Interviewer: The target is aspartate carbamoyltransferase from Burkholderiales: MRFTLTALTLFAAANVWAGQPHGALERRQETVAQRGAEVMPFELAATVHMFKKTADGGIQQVVARDRSDATQIRLIRRHLREIQQEFMRRDFSSPATIHGNDMPGLATLRNAKPDELLVYYRNVAAGAELVYHGSDAETIKAVHQWFDAQVSDHGADAIEMHHHHSK

The starting nanobody, numbered sequentially, is: QVQLQESGGGLVQAGGSLRLSCVASGRGSSVDQAVWFRQAPGKERKFVAAIMGELTLYAESVKGRFTISRDNAKNTVHLQMNSLKPEDTAVYYCHSFMDEQAGEYWGKGTQVTVSS

This is the structural model for those sequences.
């Protein structure tokens, strides 16, 4: 009787991708882009996402590439206002749907007390930004780690801002 | 151009009440989001309460005694402080982030003194 091998080989296929860092990163970024398009109300490719680490936390800015695109601007602003209030309640389900529940720093942010993490909303030209303020070193580090993971996950759709920009 | 100005502090006996106000002014200012902090002598500045859209949050030490509220027509946030205790003695600061800089904007503060 022949029931020996077929099911075992199917389960091994997932492990092959873990051994190929270059191809695995590209596939993860494609998955993140697809999930982002399904979760965010604006077109990801029509926007610029900037992540800047600060001494007290960080700034996440989203702007429309076309500054005259009032529809994208309104969608960006609505979404960032929604997630600002979600994050103040420690509800990170929107980014977790996009990036997974195991992103660096995320567990610390989910557990932050009201005085440990504040998230402010602000309009900017052509979009909006969130300003993350951590009150202690552990929370600030978690914001930084989480920003780095988001920049890595988004690839070309996100920009990490540094003190000396490659402009 | 945005400014925050606190008022309503003073001296009160334990068990008393005060109402603090924070008025935002300047182009593009709003009170959709505001945070109260306080700083006692020799201590670090500590979170008291926040209002962010419809969401309100409180430090555990003031929950049930303090209420934050907003009057959009007057561009003002209020902190109603009831059942005041001597440990509530501090300078109270209104804070919001209303410019593109990463820095914090704070008013001058208003002194609250609660006597035994």
């Amino acid at each position: 009787m022949r029931f020996t091998l077929t099911a075992l080989t199917l389960f091994a296929a997932a492990n092959v991708w873990a051994g190929q860092p270059h191809g695995a990163l590209e596939r993860r970024q494609e998955t993140v882009a697809q999930r982002g398009a399904e979760v965010m109300p604006f077109e990801l490719a029509a926007t610029v996402h900037m992540f800047k680490k600060t001494a007290d936390g960080g700034i996440q800015q989203v702007v429309a590439r076309d500054r005259s695109d009032a529809t994208q601007i309104r969608l960006i602003r609505r979404h960032l206002r929604e997630i600002q209030q979600e994050f103040m309640r420690r509800d990170f389900s929107s980014p977790a749907t996009i990036h997974g529940n195991d992103m660096p720093g995320l567990a610390t942010l989910r557990n932050a007390k009201p005085d440990e993490l504040l998230v402010y909303y602000r309009n900017v030209a052509a979009g909006a930004e969130l300003v993350y303020h951590g009150s202690d070193a552990e929370t600030i580090k978690a914001v930084h780690q989480w920003f780095d993971a988001q920049v890595s996950d988004h690839g070309a759709d996100a920009i990490e801002m540094h003190h000396h920009h490659s402009k | 151009q945005v400014q925050l100005q606190e008022s309503g502090g003073g001296l009160v006996q334990a068990g008393g009440s005060l109402r603090l106000s924070c008025v935002a002014s300047g182009r593009g200012s709003s009170v959709d989001q505001a945070v109260w902090f306080r700083q006692a002598p020799g201590k670090e500045r500590k979170f008291v309460a926040a209002i962010m859209g419809e969401l309100t949050l409180y430090a555990e030490s003031v929950k049930g005694r303090f209420t934050i509220s907003r009057d959009n027509a007057k561009n003002t946030v209020h902190l109603q402080m009831n059942s005041l205790k001597p440990e509530d003695t501090a300078v109270y600061y209104c804070h919001s982030f209303m410019d593109e800089q990463a820095g914090e904007y704070w008013g001058k503060g208003t002194q609250v003194t609660v006597s035994s």

Designer: All structures and binding effects here are predictions, not measurements, and may be mistaken.

Interviewer: Is the nanobody's M98A variant worth synthesizing for tighter binding?

Designer: Likely yes: predicted binding improves, making it the running best. In CDR3, both methionine and alanine only graze target R122, but neighboring binder D99 now rests against target N123. The smaller side chain may let the loop settle differently.

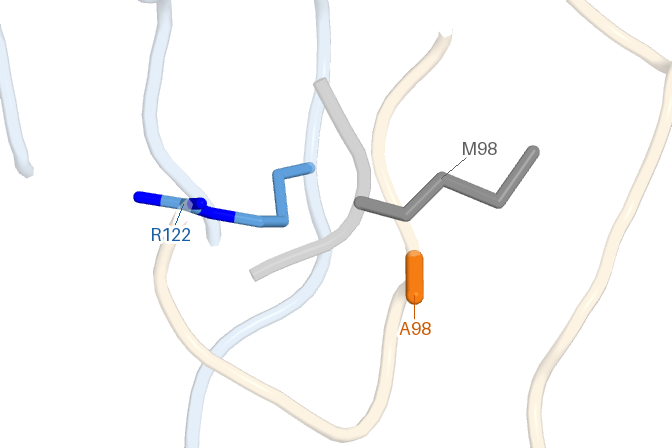
M98A beside target R122, with the old side chain gray, the new one orange and the target blue. Only one of the repeated predictions is pictured each time, with dashes for its possible hydrogen bonds; a bond that most other predictions lack is treated as absent in the text.

Interviewer: If we make D32T, G53D and D99V, do we lose affinity?

Designer: No, predicted affinity is kept, and the running best stands. D32T gives up a salt bridge to target R81, while D99V adds packing against target Y121 and a backbone hydrogen bond with target N123. G53D makes little contact. Gains and losses may cancel.

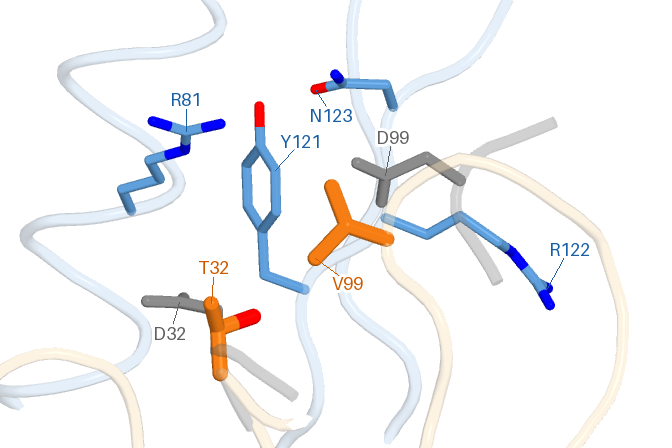
D99V and D32T with target R81, Y121, R122 and N123.

Interviewer: How would you describe the impact of G53M, A98Y and G103P?

Designer: Negative, the predictions suggest. The methionine reaches target Q85 and Y121, but the tyrosine finds no stable partner, and G103P removes a backbone hydrogen bond to target R122. Proline may constrain CDR3, though its effect isn't isolated.

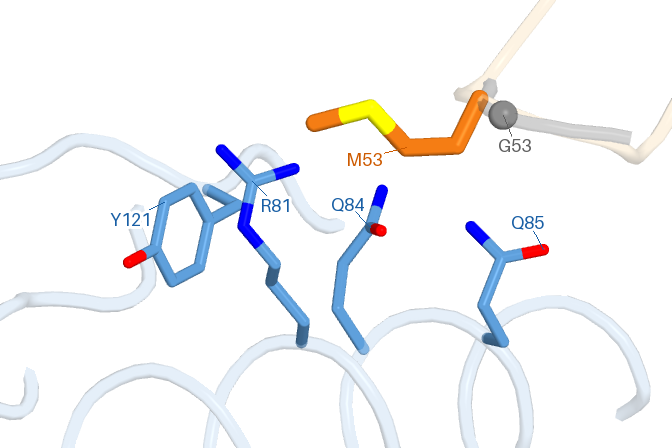
G53M with target R81, Q84, Q85 and Y121.

Interviewer: Does Y58F reduce binding?

Designer: No, modelled binding holds, without displacing the running best. This CDR2 ring only skims target P114 with or without its hydroxyl, which seems dispensable.

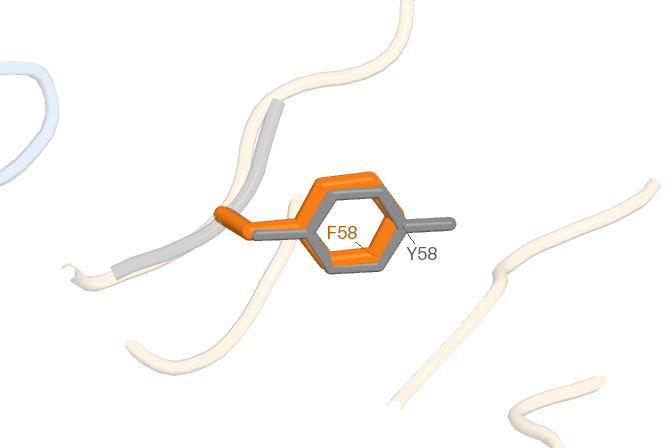
Y58F, with no target residue near enough to draw.

Interviewer: Is L57I worth making for tighter binding?

Designer: Probably not; predicted binding looks unchanged. Both greasy side chains lie against target M88, and isoleucine's added contact with target P114 brings no evident benefit.

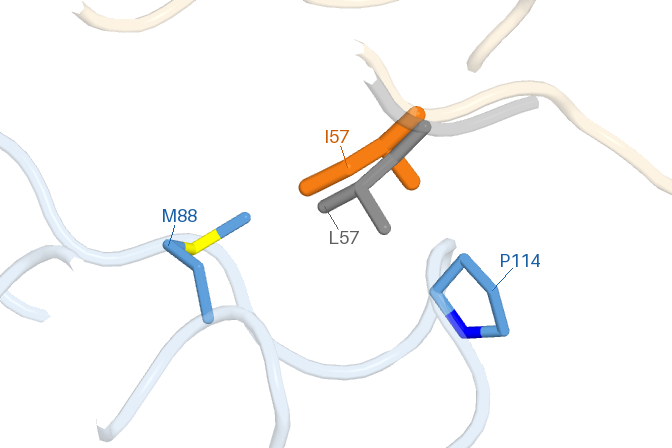
L57I with target M88 and P114.

Interviewer: Do G53T, H95M and G103R cost us affinity?

Designer: Yes, predicted affinity falls sharply. H95M keeps the packing against target Y120 but loses the hydrogen bond to it. G103R trades a backbone hydrogen bond to target R122 for a salt bridge with target D56, and G53T stays peripheral. Either lost bond could matter, as could the flexibility of the glycines.

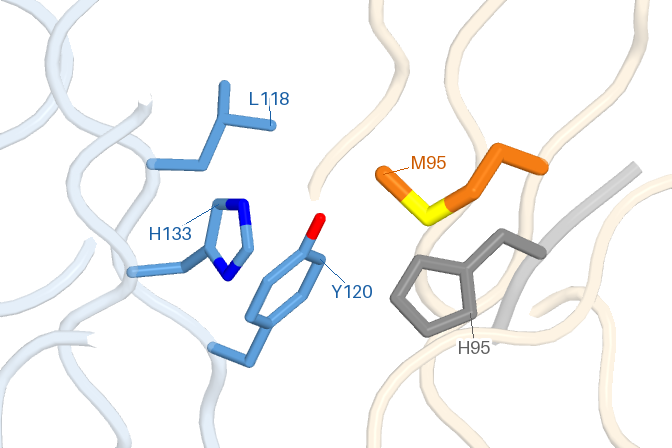
H95M with target L118, Y120 and H133.

Interviewer: What is the impact of L55I, L57F and A102V?

Designer: Most likely negative, by the predictions. In CDR2, L55I keeps target R89 but exchanges the hydrophobic M88 for Q85. L57F still meets target M88, and A102V only brushes target R122. The reshaped CDR2 side chains may fit the target helix less well.

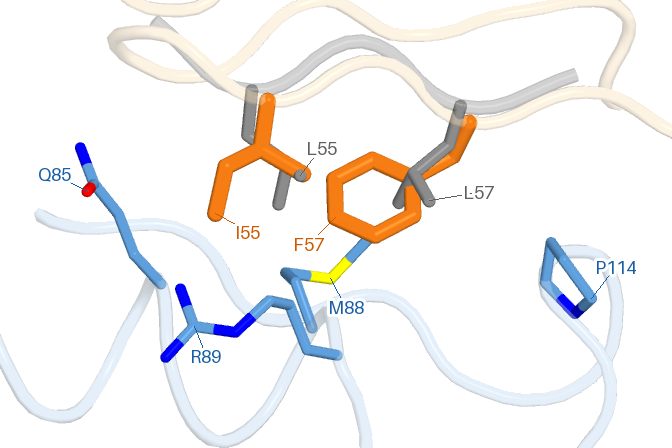
L55I and L57F with target Q85, M88, R89 and P114.

Interviewer: Do D99Q and E104F reduce binding?

Designer: No, they increase predicted binding, and both join M98A in the running best. Binder E104 has no stable partner, whereas phenylalanine lies across Y120, V131 and H133 on the target's strands. D99Q loosens contact with target N123. Covering that largely nonpolar patch plausibly helps, but the pose also shifts and two negative charges disappear, so the cause is uncertain.

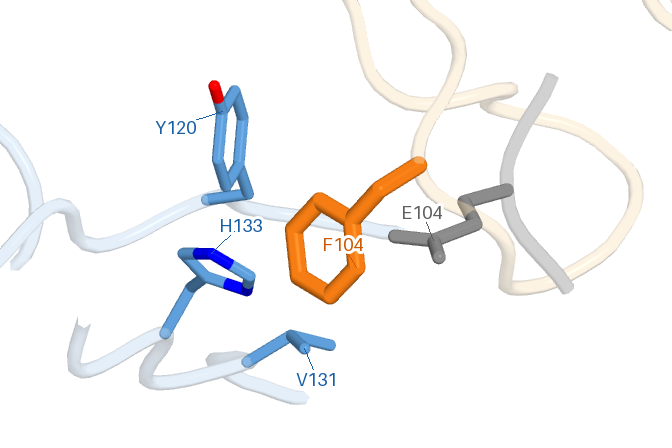
E104F with target Y120, V131 and H133.

Interviewer: Is a candidate with L57Y, A98G and F104I worth synthesizing?

Designer: No, it is predicted to bind far worse. F104I loses hold of target Y120, V131 and H133, and binder Q33 and F47 lose hydrogen bonds to target Q84 and D115, respectively. L57Y retains target M88 and A98G stays marginal, though either could contribute to the wider disruption.

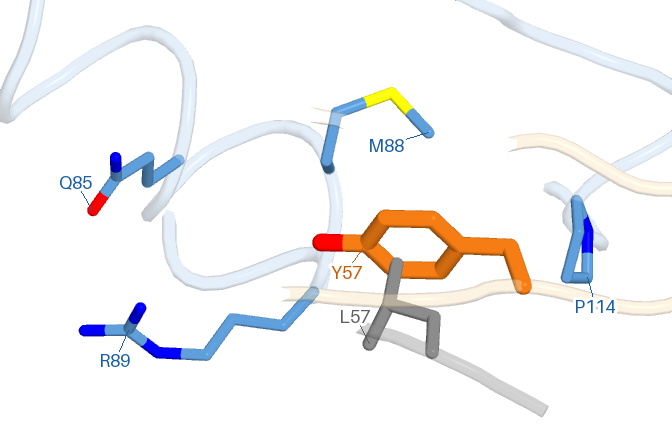
L57Y with target Q85, M88, R89 and P114.

Interviewer: If we make L55Q, do we lose affinity?

Designer: Yes, computed affinity falls. Glutamine hydrogen-bonds to the backbone of target Q85 but gives up leucine's packing against target R89, and binder M52 loses its backbone hydrogen bond to that same Q85. Leucine probably suits the nonpolar stems of these polar target side chains better.

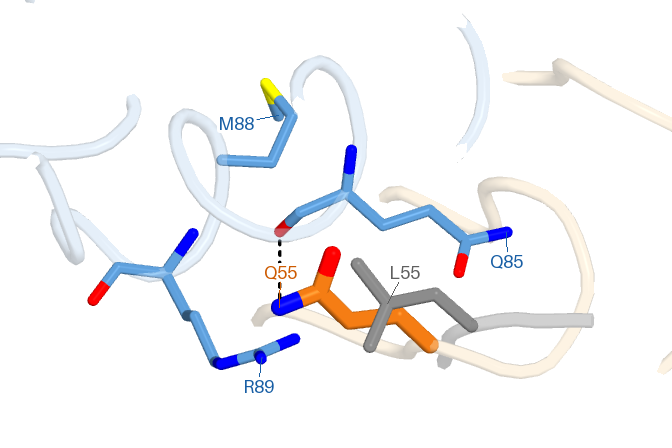
L55Q with target Q85, M88 and R89.

Interviewer: How would you describe the impact of D32L, L57G and F104L?

Designer: Strongly negative in the predictions. No reliable pose emerges, so the new contacts are unknown. The candidate removes the acid paired with target R81, the side chain against target M88 and the ring over target Y120, V131 and H133. Disturbing all these sites together may be too much.

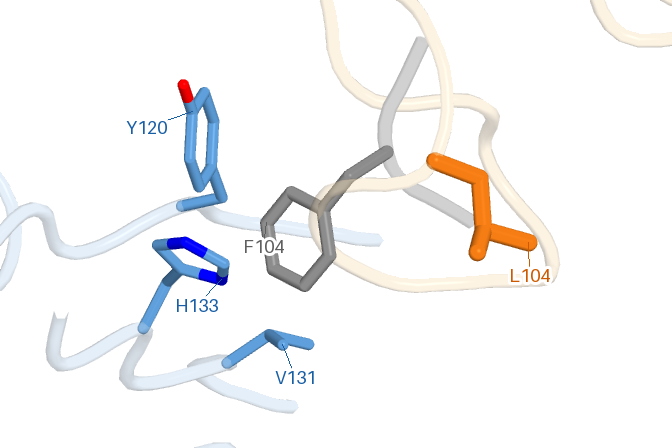
F104L laid onto the earlier design's pose, with target Y120, V131 and H133.

Interviewer: Do E54D, F97M and A102R reduce binding?

Designer: No, predicted binding increases, and this becomes the running best. A102R turns a marginal CDR3 position into one that lies against target I59 and forms a salt bridge with target E129, despite the positive target K52 and R122 nearby. F97M preserves packing with target Y120, R122 and V131, while E54D hardly reaches target Q85. The arginine is a plausible cause, but isn't tested alone.

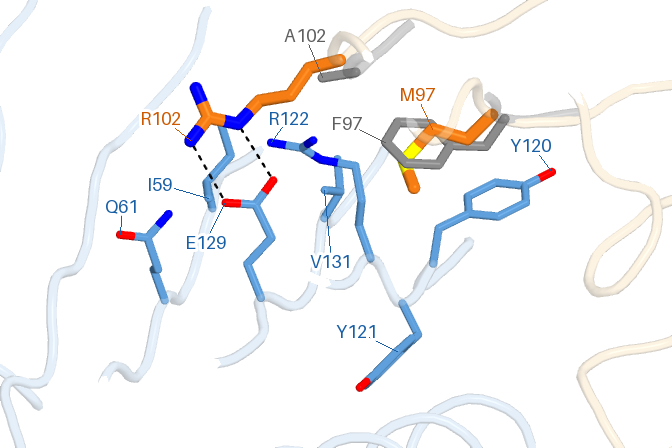
F97M and A102R with target I59, Q61, Y120, Y121, R122, E129 and V131.

Interviewer: Are D54S, A98D and Q101D worth making together?

Designer: Likely yes: predicted binding improves, and all three enter the running best. Their own contacts don't explain it, since the serine only grazes target Q85 and neither aspartate has a lasting partner. The effect may be indirect: binder R102 now meets target V131 and is no longer close to target K52, although binder Q99 loses contacts.

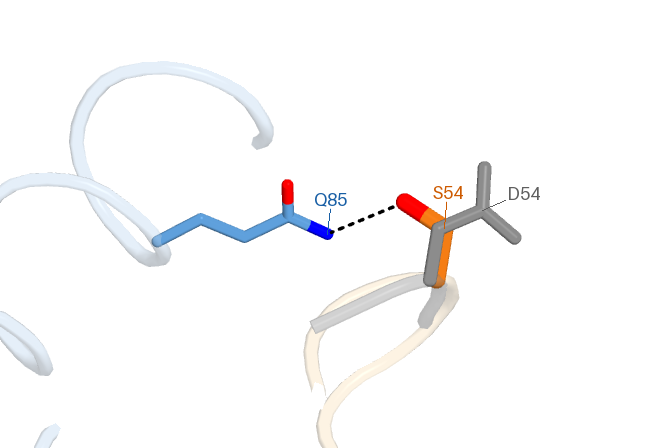
D54S with target Q85.

Interviewer: Do we lose affinity with E100D and F104T?

Designer: No, affinity is expected to hold, and the running best stays. E100D keeps the backbone hydrogen bond to target R122. Threonine retains target Y120 but not V131 or H133, so the ring's full coverage seems unnecessary in this background.

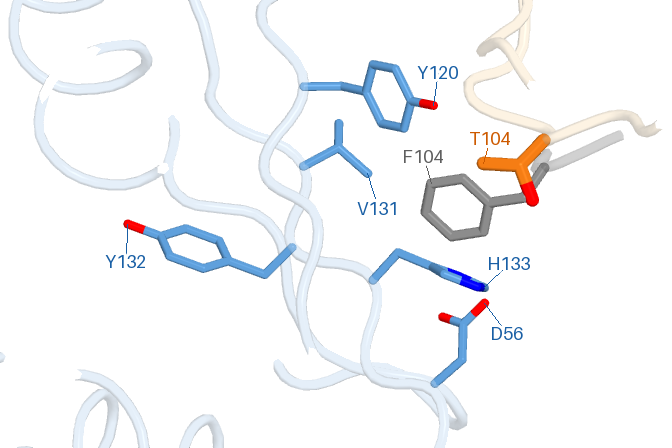
F104T with target D56, Y120, V131, Y132 and H133.

Interviewer: What impact does L57I have on this running best?

Designer: Most likely negligible, as modelled, so leucine stays. Either isomer rests against target M88, suggesting that this contact tolerates a change in branching.

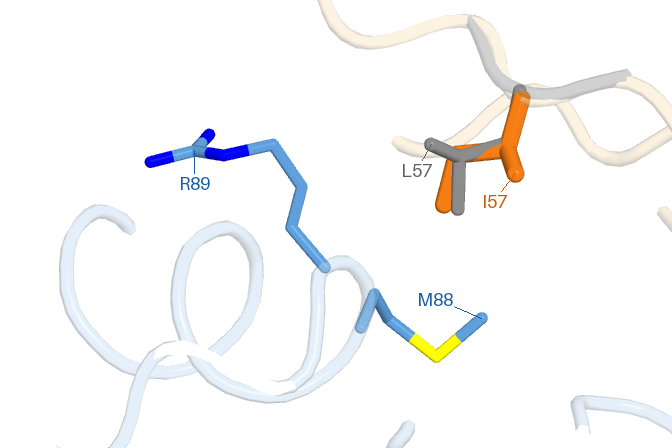
L57I with target M88 and R89.

Interviewer: Do R102K and F104V reduce binding?

Designer: No, predicted binding holds, and neither is carried forward. Lysine keeps the salt bridge to target E129, and valine still meets target Y120 and H133. Both lose target V131, apparently at little cost.

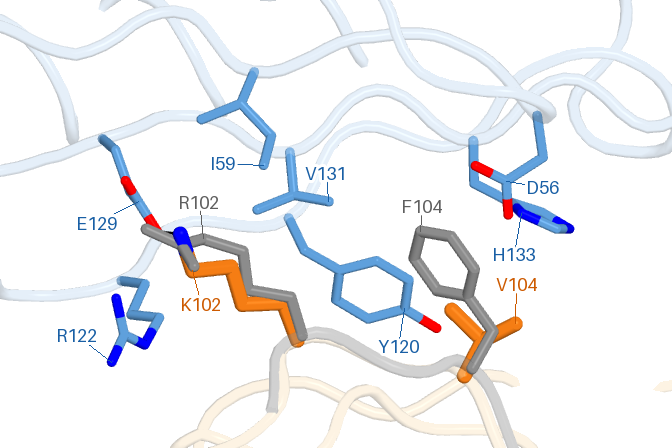
R102K and F104V with target D56, I59, Y120, R122, E129, V131 and H133.

Interviewer: Which design is best overall?

Designer: The one carrying E54S, F97M, M98D, D99Q, Q101D, A102R and E104F, predicted to bind far better than the start: QVQLQESGGGLVQAGGSLRLSCVASGRGSSVDQAVWFRQAPGKERKFVAAIMGSLTLYAESVKGRFTISRDNAKNTVHLQMNSLKPEDTAVYYCHSMDQEDRGFYWGKGTQVTVSS

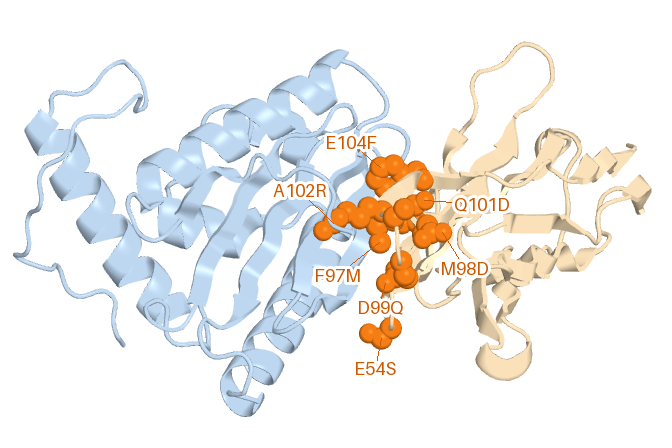
The final complex, with the target pale blue, the binder pale orange and changed side chains as orange spheres.

Interviewer: What does this target want from a binder?

Designer: The predictions favor hydrophobic cover on the target's strands: binder V35 and F37 against target L118, and binder M97 and F104 over target Y120 and V131. Threonine or valine can serve at binder 104 in the final background. On the target helix, they favor binder M52 and leucine or isoleucine at 57 against target M88, with binder L55 against target Q85 and R89.

Around that packing, they favor polar partners: binder H95 for target Y120, binder Q33 for target Q84, CDR3 backbone for target R122, and arginine or lysine at binder 102 for target E129.

They argue against glutamine at binder 55. They also disfavor replacing binder G53 and G103 together, or putting glycine or an aromatic ring at binder 57, though those warnings rest on combined substitutions.